# Shaping a nanobody against an NTF2 family protein

The surface this nanobody covers is a patch of helices and connecting loops, where small hydrophobic side chains and exposed backbone lie beside acidic residues. It belongs to a nuclear transport factor 2 (NTF2) family protein from Actinomycetes. All structures and binding outcomes here come from computation, not experiment.

Target sequence: MSLVDSVRDAEVARSTAMAAGDLDALADLLHEDLRYGHASGLWDTKAEYLAKLAGGTLVYPAMTSTETGVLEADGLVLLWVEVDAEVITPAGQRHMHNASLTVWDVQGERPRMVAHQPTVLA

Starting nanobody: QVQLVESGGGLVQAGGSLRLSCAASGYTDSFRYVGWFRQAPGKEREGVAAMTLKGGLRLYADSVKGRFTISRDKGKNTVYLQMDSLKPEDTATYYCAAHDSRYKAGLYSHWGQGTQVTVSS

Backbone model:
Amino acid sequence: MSLVDSVRDAEVARSTAMAAGDLDALADLLHEDLRYGHASGLWDTKAEYLAKLAGGTLVYPAMTSTETGVLEADGLVLLWVEVDAEVITPAGQRHMHNASLTVWDVQGERPRMVAHQPTVLA
Amino acid sequence: QVQLVESGGGLVQAGGSLRLSCAASGYTDSFRYVGWFRQAPGKEREGVAAMTLKGGLRLYADSVKGRFTISRDKGKNTVYLQMDSLKPEDTATYYCAAHDSRYKAGLYSHWGQGTQVTVSS
Repeated sequence: MSLVDSVRDAEVARSTAMAAGDLDALADLLHEDLRYGHASGLWDTKAEYLAKLAGGTLVYPAMTSTETGVLEADGLVLLWVEVDAEVITPAGQRHMHNASLTVWDVQGERPRMVAHQPTVLA
Repeated sequence: QVQLVESGGGLVQAGGSLRLSCAASGYTDSFRYVGWFRQAPGKEREGVAAMTLKGGLRLYADSVKGRFTISRDKGKNTVYLQMDSLKPEDTATYYCAAHDSRYKAGLYSHWGQGTQVTVSS
């Protein structure tokens, strides 16, 4: 299995864990030095991101990612995705449609996301 | 059938400590994580701390980091919130809640009735 293919599998696993609310599975896919960007312009550490999900103020009951680009560069895989998700907040449920860059560290036994940066699509 | 019961609330002076307990009964084998929430009068309920039951991750809101500690006693089906260096801003009703994998999404499906914590100056 190529490093790119392992990252593709990891992104599917991430979307699945997000939709299931499986924080242990999600944490295994995130690098300890993660910087997770949100469309609002906020940036979370791994712990902050997981705490928001555990706090129940941001829930993703459905999420799919479609690959739009990929680049392997010495120890990293950059995976561009288009994300369609249902999002629940205290204000209600809404659909989210973003283009995201995801950066994956592939130097370890399994891929771990080290950075995420979204752009809202209309 | 699943029940969560909080205990350990009370009145304490600023700088003091309390330990809250959340005892679970009924079918708990499908719980993924347990969280503590709080709600002060006139404010929205907010997450305070959570602990995943398989992996043991412990997660905290920024406002309580370094002061509160979540832990569990697996043998008693009990989750604890140790609250140290309490401030008047910590005054709230504290709720225990559980995420149950039999339910979809990351929503908490079981809630306790709450325990009052009051921190005086």

Numbering runs sequentially along each chain, without an antibody scheme; CDR1, CDR2 and CDR3 are the nanobody's binding loops. Each trial applies its mutations to the current lead, the best design so far. Mutated residues always belong to the nanobody.

## Lysine in place of His99, asparagine in place of Ala105

In CDR3, His99 grazes target Ala20 and Gly21, while Ala105 brushes target Ala19 to Gly21, Val59 and Pro61. Do such light contacts matter?

The mutant is a poorer predicted binder and is set aside. Lys99 loses touch with target Gly21, and Asn105 with Ala19 to Gly21. Thinner coverage may be responsible, but neither mutation is isolated.

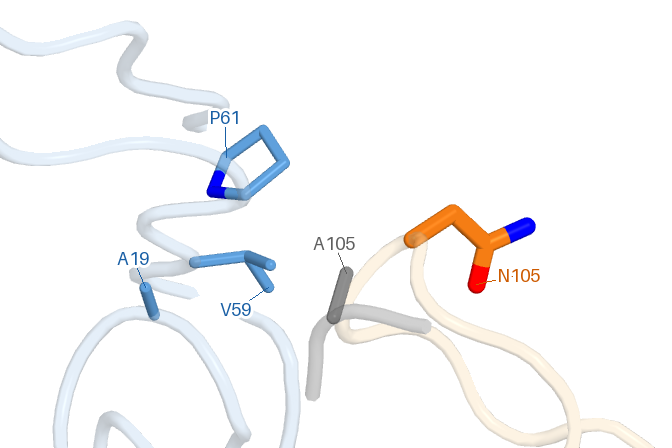
Asparagine in place of Ala105 near target Ala19, Val59 and Pro61, with the old side chain gray, the new one orange and target residues blue. Throughout, dashed lines are the polar contacts of just the one model drawn; only those that persist from model to model count as bonds in the text.

## Lysine in place of Arg32, aspartate in place of Gly56

Arg32 in CDR1 forms a salt bridge with target Asp22, and Gly56 in CDR2 skims target Asp24. What does this pair do?

It scores below the current lead. Lys32 stays positive but loses the bridge, perhaps lacking arginine's reach. Asp56 brings a negative charge near target Asp24, which may add repulsion.

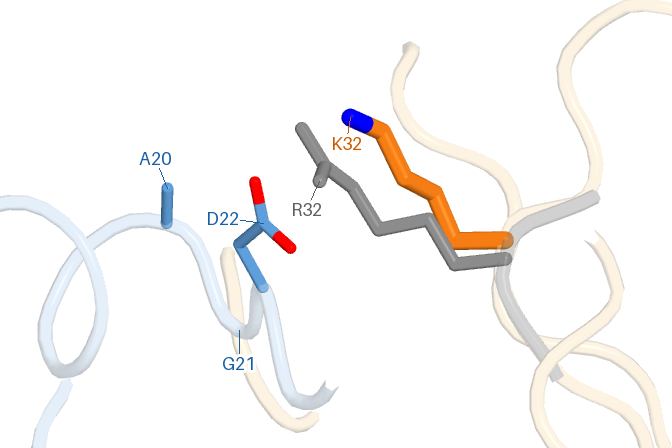
Lysine in place of Arg32, with target Ala20, Gly21 and Asp22.

## Lysine in place of His99, tyrosine in place of Leu107

His99 lies lightly on target Ala20 and Gly21, and Leu107 in CDR3 rests against target Val59. How does this combination compare?

Predicted binding is about unchanged, so the current lead stays. Lys99 only grazes target Ala20, and Tyr107 finds no stable contact here. The contacts leave unexplained why these losses cost nothing.

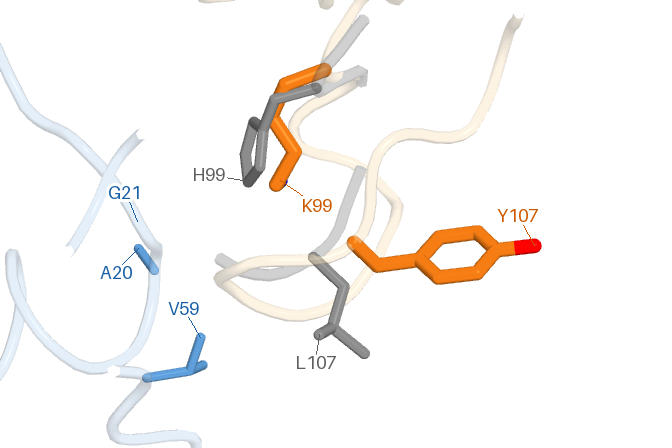
Lysine in place of His99 and tyrosine in place of Leu107, with target Ala20, Gly21 and Val59.

## Asparagine in place of Arg32, phenylalanine in place of Tyr108

Arg32 pairs with target Asp22, while Tyr108 in CDR3 lies against target Ala54 and hydrogen-bonds to its backbone. What follows from replacing both?

The calculation strongly disfavors the mutant and finds no reliable binding geometry. Asparagine lacks the charge and phenylalanine the hydroxyl, so two polar anchors plausibly disappear together.

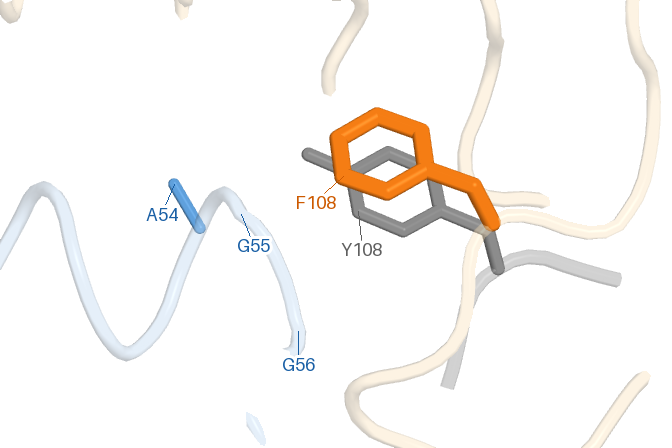
Phenylalanine in place of Tyr108, with target Ala54, Gly55 and Gly56.

## Asparagine in place of Ala105, proline in place of Gly106

These CDR3 neighbors both sit loosely near target Gly21 and Val59. How does the design respond?

It is a better predicted binder and becomes the current lead. Asn105 merely brushes target Pro61, and Pro106 has no stable contact. Elsewhere, Arg32 gains a hydrogen bond to the backbone of target Ala20, and the nanobody's Thr52 settles against target Leu23. Proline restricts backbone motion, so the pair may work indirectly through loop shape.

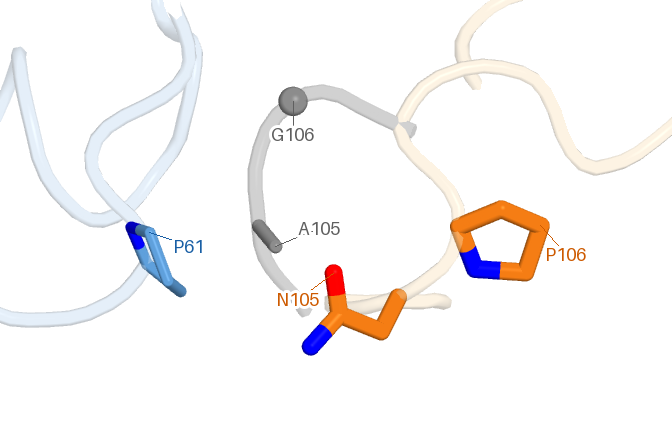
Asparagine in place of Ala105 and proline in place of Gly106 near target Pro61, with the old binder overlaid on the new pose.

## Tyrosine in place of Leu57, threonine in place of Leu59

In CDR2, Leu57 skims target Leu23, Asp24, Ala27 and Leu50, while Leu59 presses on target Leu50 and Ala51. What happens when both leucines change?

The design scores far below the current lead, and its placement becomes uncertain. Threonine may cover the hydrophobic helix poorly, or tyrosine may crowd its neighbors.

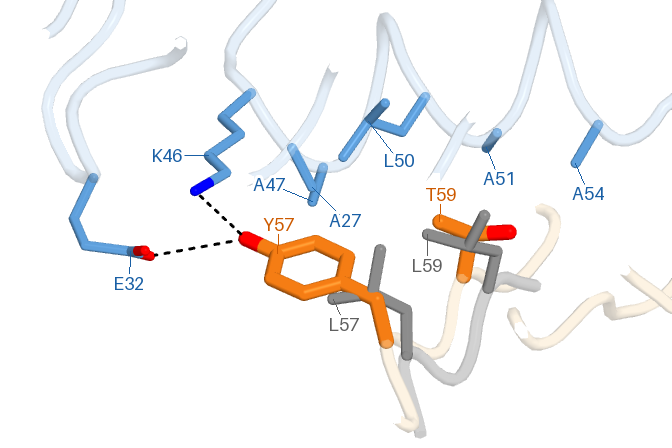
Threonine in place of Leu59 and tyrosine in place of Leu57, with target residues including Ala27, Leu50, Ala51 and Ala54.

## Histidine in place of Thr52, asparagine in place of Leu107

Thr52 in CDR2 nestles against target Leu23 and hydrogen-bonds to Asp24; Leu107 now only brushes the area around target Val59. What is the effect?

The pair is predicted to impair binding severely, leaving no trustworthy model of the complex. Histidine may not fit threonine's small space, and polar asparagine may suit the nonpolar patch poorly.

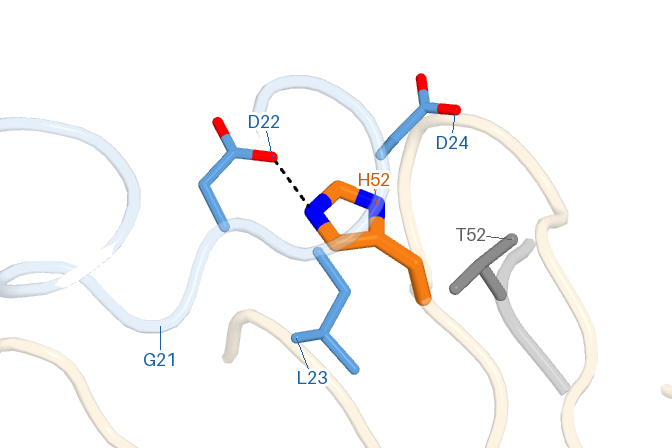
Histidine in place of Thr52, with target Gly21, Asp22, Leu23 and Asp24.

## Asparagine in place of Lys104, tyrosine in place of Leu107

Lys104 in CDR3 has no lasting contact, and Leu107 skims target Gly21, Val59 and nearby residues. How does this version fare?

The calculation favors it, and both mutations carry forward. Tyr107 lies against target Val59, Pro61 and Ile88, while Asn104 grazes target Ala19 and Ala20. The nanobody's Pro106 also meets target Val59 and Pro61, and His99 closes on target Gly21. Tyrosine found no such seat earlier, suggesting that its fit depends on the surrounding loop.

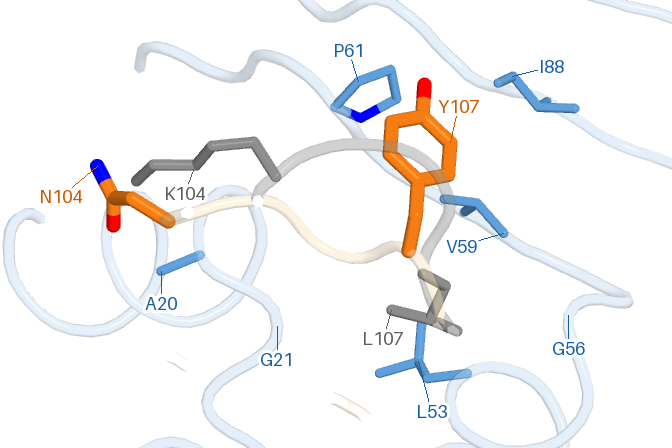
Tyrosine in place of Leu107 and asparagine in place of Lys104, with target residues including Ala20, Val59, Pro61 and Ile88.

## Asparagine in place of Leu57, serine in place of Asn105

Leu57 lightly touches target Leu23, Asp24, Ala27 and Leu50, and Asn105 borders target Ala19 to Gly21. What do these small polar replacements bring?

They yield a poorer predicted binder. Asn57 and the backbone of the nanobody's Lys54 both gain hydrogen bonds to target Asp24, while Ser105 keeps similar light contacts. These gains do not explain the decline, and the pair is dropped.

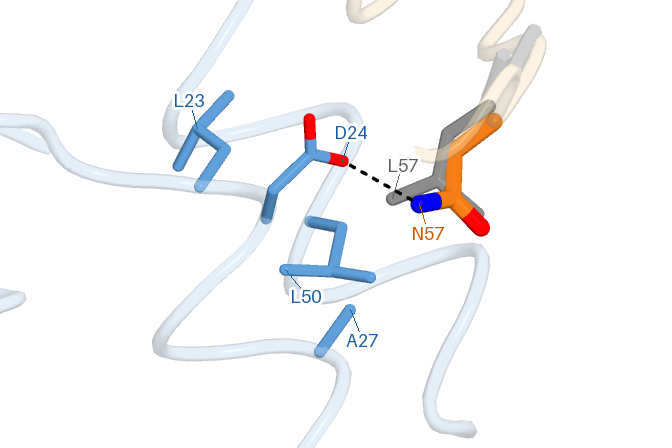
Asparagine in place of Leu57, with target Leu23, Asp24, Ala27 and Leu50.

## Arginine in place of Tyr33, tyrosine in place of Gly55

Tyr33 in CDR1 leans on target Leu23, and the backbone of Gly55 in CDR2 hydrogen-bonds to target Asp24. Where do these mutations leave the design?

It scores above the current lead and replaces it. Arg33 spans target Leu23 and Ala54 and hydrogen-bonds to the backbone of Gly21. Tyr55 keeps the backbone bond, lies against target Asp24 and Asp28, and hydrogen-bonds to Asp28. The nanobody's Lys54 also engages target Asp24, and Leu59 reaches target Ala54. Both new side chains combine packing with polar bonding, so either could contribute.

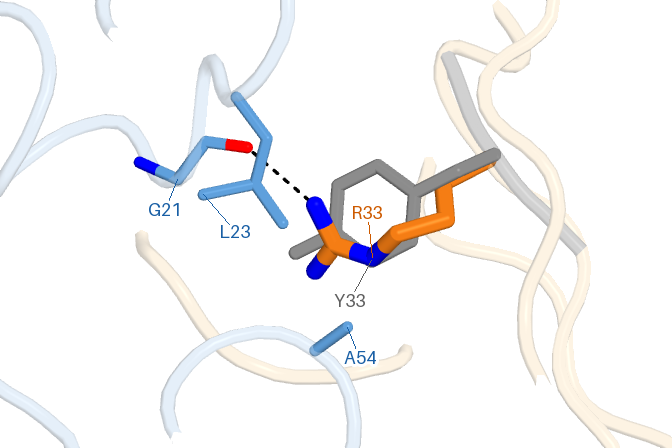
Arginine in place of Tyr33, with target Gly21, Leu23 and Ala54.

## Leucine in place of Asn104, valine in place of Pro106

Asn104 grazes target Ala19 and Ala20, while Pro106 sits on target Val59 and Pro61. How does the loop take these hydrophobic replacements?

The calculation heavily disfavors them. Neither holds a stable contact, and Tyr107 leaves target Ile88 for Met18 and Gly21. The loop seems to shift, possibly because proline no longer constrains it.

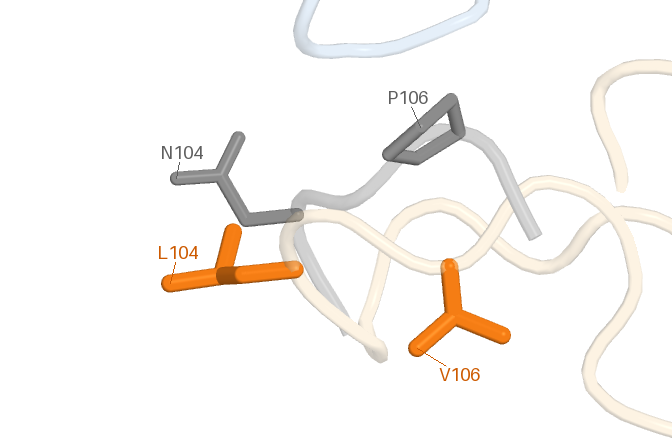
Valine in place of Pro106 and leucine in place of Asn104, with the old binder overlaid on the new pose.

## Histidine in place of Leu57, phenylalanine in place of Tyr107

Leu57 sits loosely beside target Ala27 and its neighbors, and Tyr107 covers target Val59, Pro61 and Ile88. What difference do these rings make?

The mutant scores about level with the current lead and is not adopted. His57 rests on target Ala27, and Phe107 preserves tyrosine's packing, suggesting that the ring matters more than the hydroxyl.

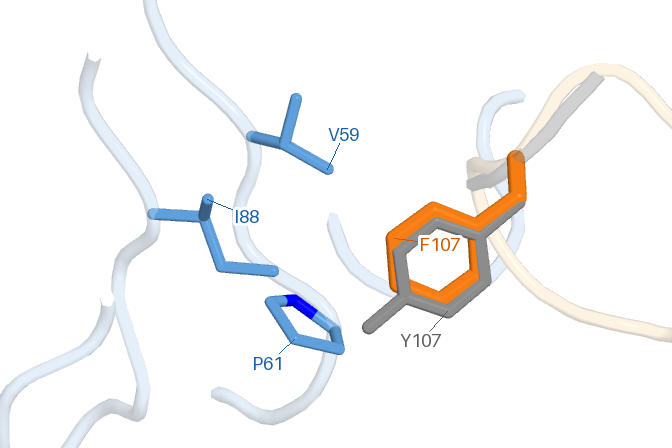
Phenylalanine in place of Tyr107, with target Val59, Pro61 and Ile88.

## Glycine in place of Arg32, leucine in place of Pro106

Arg32 engages target Asp22 and the Ala20 backbone; Pro106 meets target Val59 and Pro61. What comes of this trial?

The result is a much poorer predicted binder. Leu106 retains proline's contacts, but Gly32 has no lasting ones. Losing arginine's bonds is a likely cause, though a looser CDR3 could contribute.

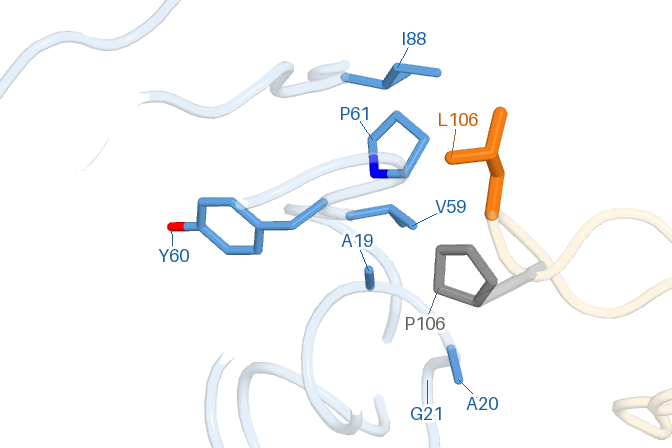
Leucine in place of Pro106, with target residues including Val59, Tyr60 and Pro61.

## Threonine in place of Arg33, isoleucine in place of Tyr107

Arg33 reaches target Gly21, Leu23 and Ala54, and Tyr107 covers target Val59, Pro61 and Ile88. How do branched side chains compare?

They are predicted to impair binding greatly. Thr33 only skims target Leu23, Ile107 misses target Pro61 and Ile88, and Pro106 loses its packing. Both replacements appear too short, and small gains elsewhere do not compensate.

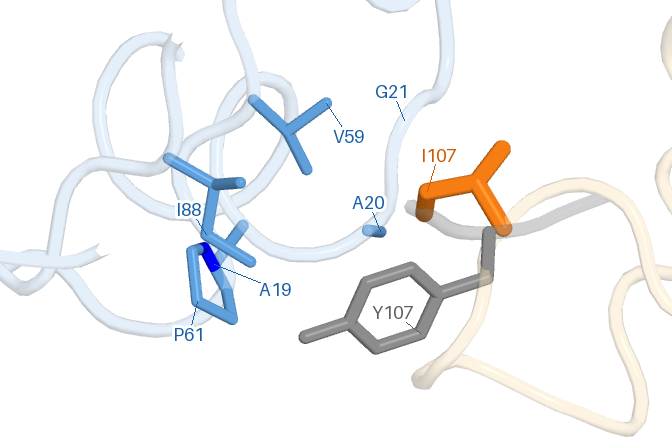
Isoleucine in place of Tyr107, with target residues including Val59, Pro61 and Ile88.

## Tyrosine in place of Leu59, valine in place of Tyr107

Leu59 lies along target Leu50, Ala51 and Ala54, while Tyr107 rests on the patch around target Val59. What does moving the aromatic ring do?

The design scores below the current lead. Tyr59 keeps leucine's contacts, but Val107 just brushes target Val59. Target Ala54 gains packing from the nanobody's Ala50 and loses it from Tyr108. The missing ring at 107 is a plausible cause.

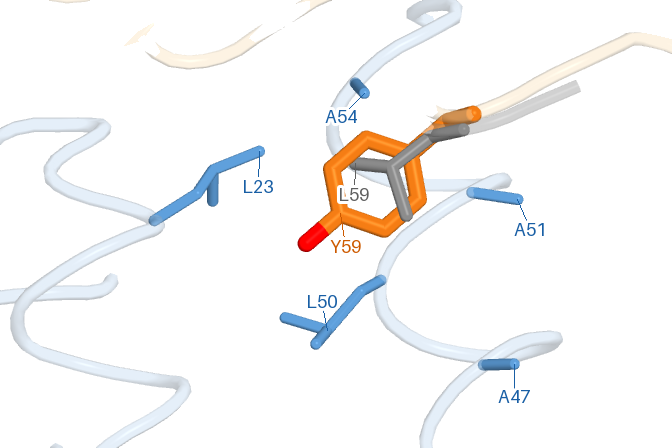
Tyrosine in place of Leu59, with target residues including Leu50, Ala51 and Ala54.

## Arginine in place of Lys54, glutamate in place of Pro106

Lys54 in CDR2 lies against target Asp24 and bonds to it through the backbone; Pro106 touches target Val59 and Pro61. How do these charged replacements score?

They fall far below the current lead. Arg54 preserves lysine's contacts, whereas Glu106 makes no stable ones. A flexible, charged side chain probably suits this nonpolar patch poorly.

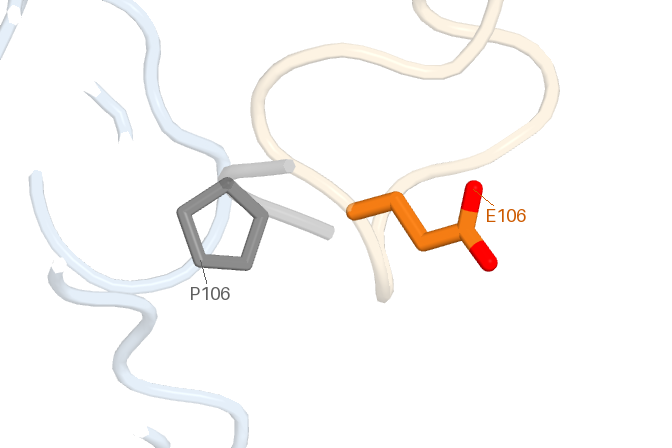
Glutamate in place of Pro106, with the old binder overlaid on the new pose.

## Serine in place of Asp29, asparagine in place of Arg33

In CDR1, Asp29 has no lasting contact, while Arg33 engages target Gly21, Leu23 and Ala54. What is the outcome?

The calculation disfavors the pair. Ser29 remains unengaged, and Asn33 merely grazes target Gly21 and Leu23. Tyr107 picks up target Gly21, but Leu59, His99 and Pro106 each lose some packing. Arginine's length may help seat the neighboring loops.

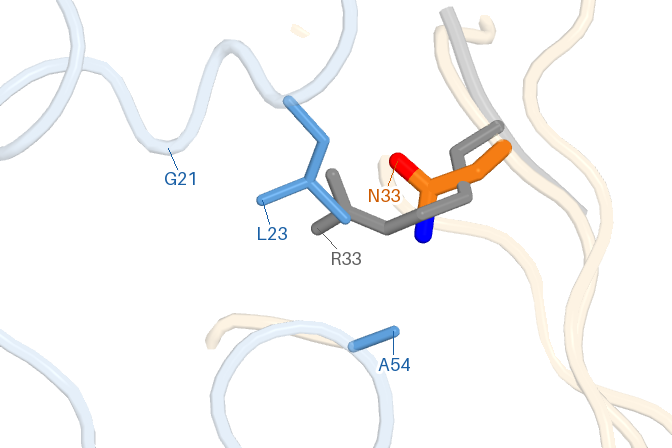
Asparagine in place of Arg33, with target Gly21, Leu23 and Ala54.

## What does this target want from a binder?

The best design carries Arg33, Tyr55, Asn104, Asn105, Pro106 and Tyr107. It is a far better predicted binder than the start, with a confidently modelled interface.

Final nanobody: QVQLVESGGGLVQAGGSLRLSCAASGYTDSFRRVGWFRQAPGKEREGVAAMTLKYGLRLYADSVKGRFTISRDKGKNTVYLQMDSLKPEDTATYYCAAHDSRYNNPYYSHWGQGTQVTVSS

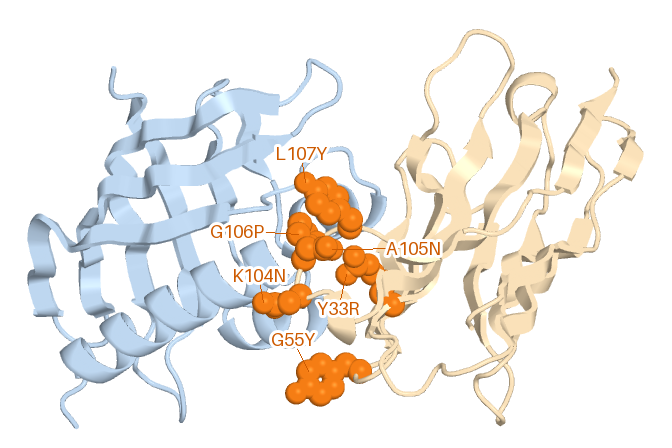
The whole final complex, with the target pale blue, the binder pale orange and side chains that differ from the start as orange spheres.

The predictions favor long, hydrogen-bonding side chains at the target's Ala20 to Leu23 stretch: Arg32 for Asp22 and the Ala20 backbone, and Arg33 for the Gly21 backbone and Leu23, with His99 alongside. Target Asp24 is met by the small Thr52 and the backbones of Lys54 and Tyr55, whose side chain extends to target Asp28.

On the nonpolar surfaces, they favor Leu59 along target Leu50, Ala51 and Ala54, Tyr108 bonded to the Ala54 backbone, and framework Phe37 against target Gly55. Target Val59, Pro61 and Ile88 are best covered by proline at 106 followed by an aromatic ring at 107.

The calculation disfavors designs that shorten either arginine, replace Pro106, put a small side chain at 107 or add an acid beside target Asp24. Because every mutation comes paired with another, these individual preferences remain inferences.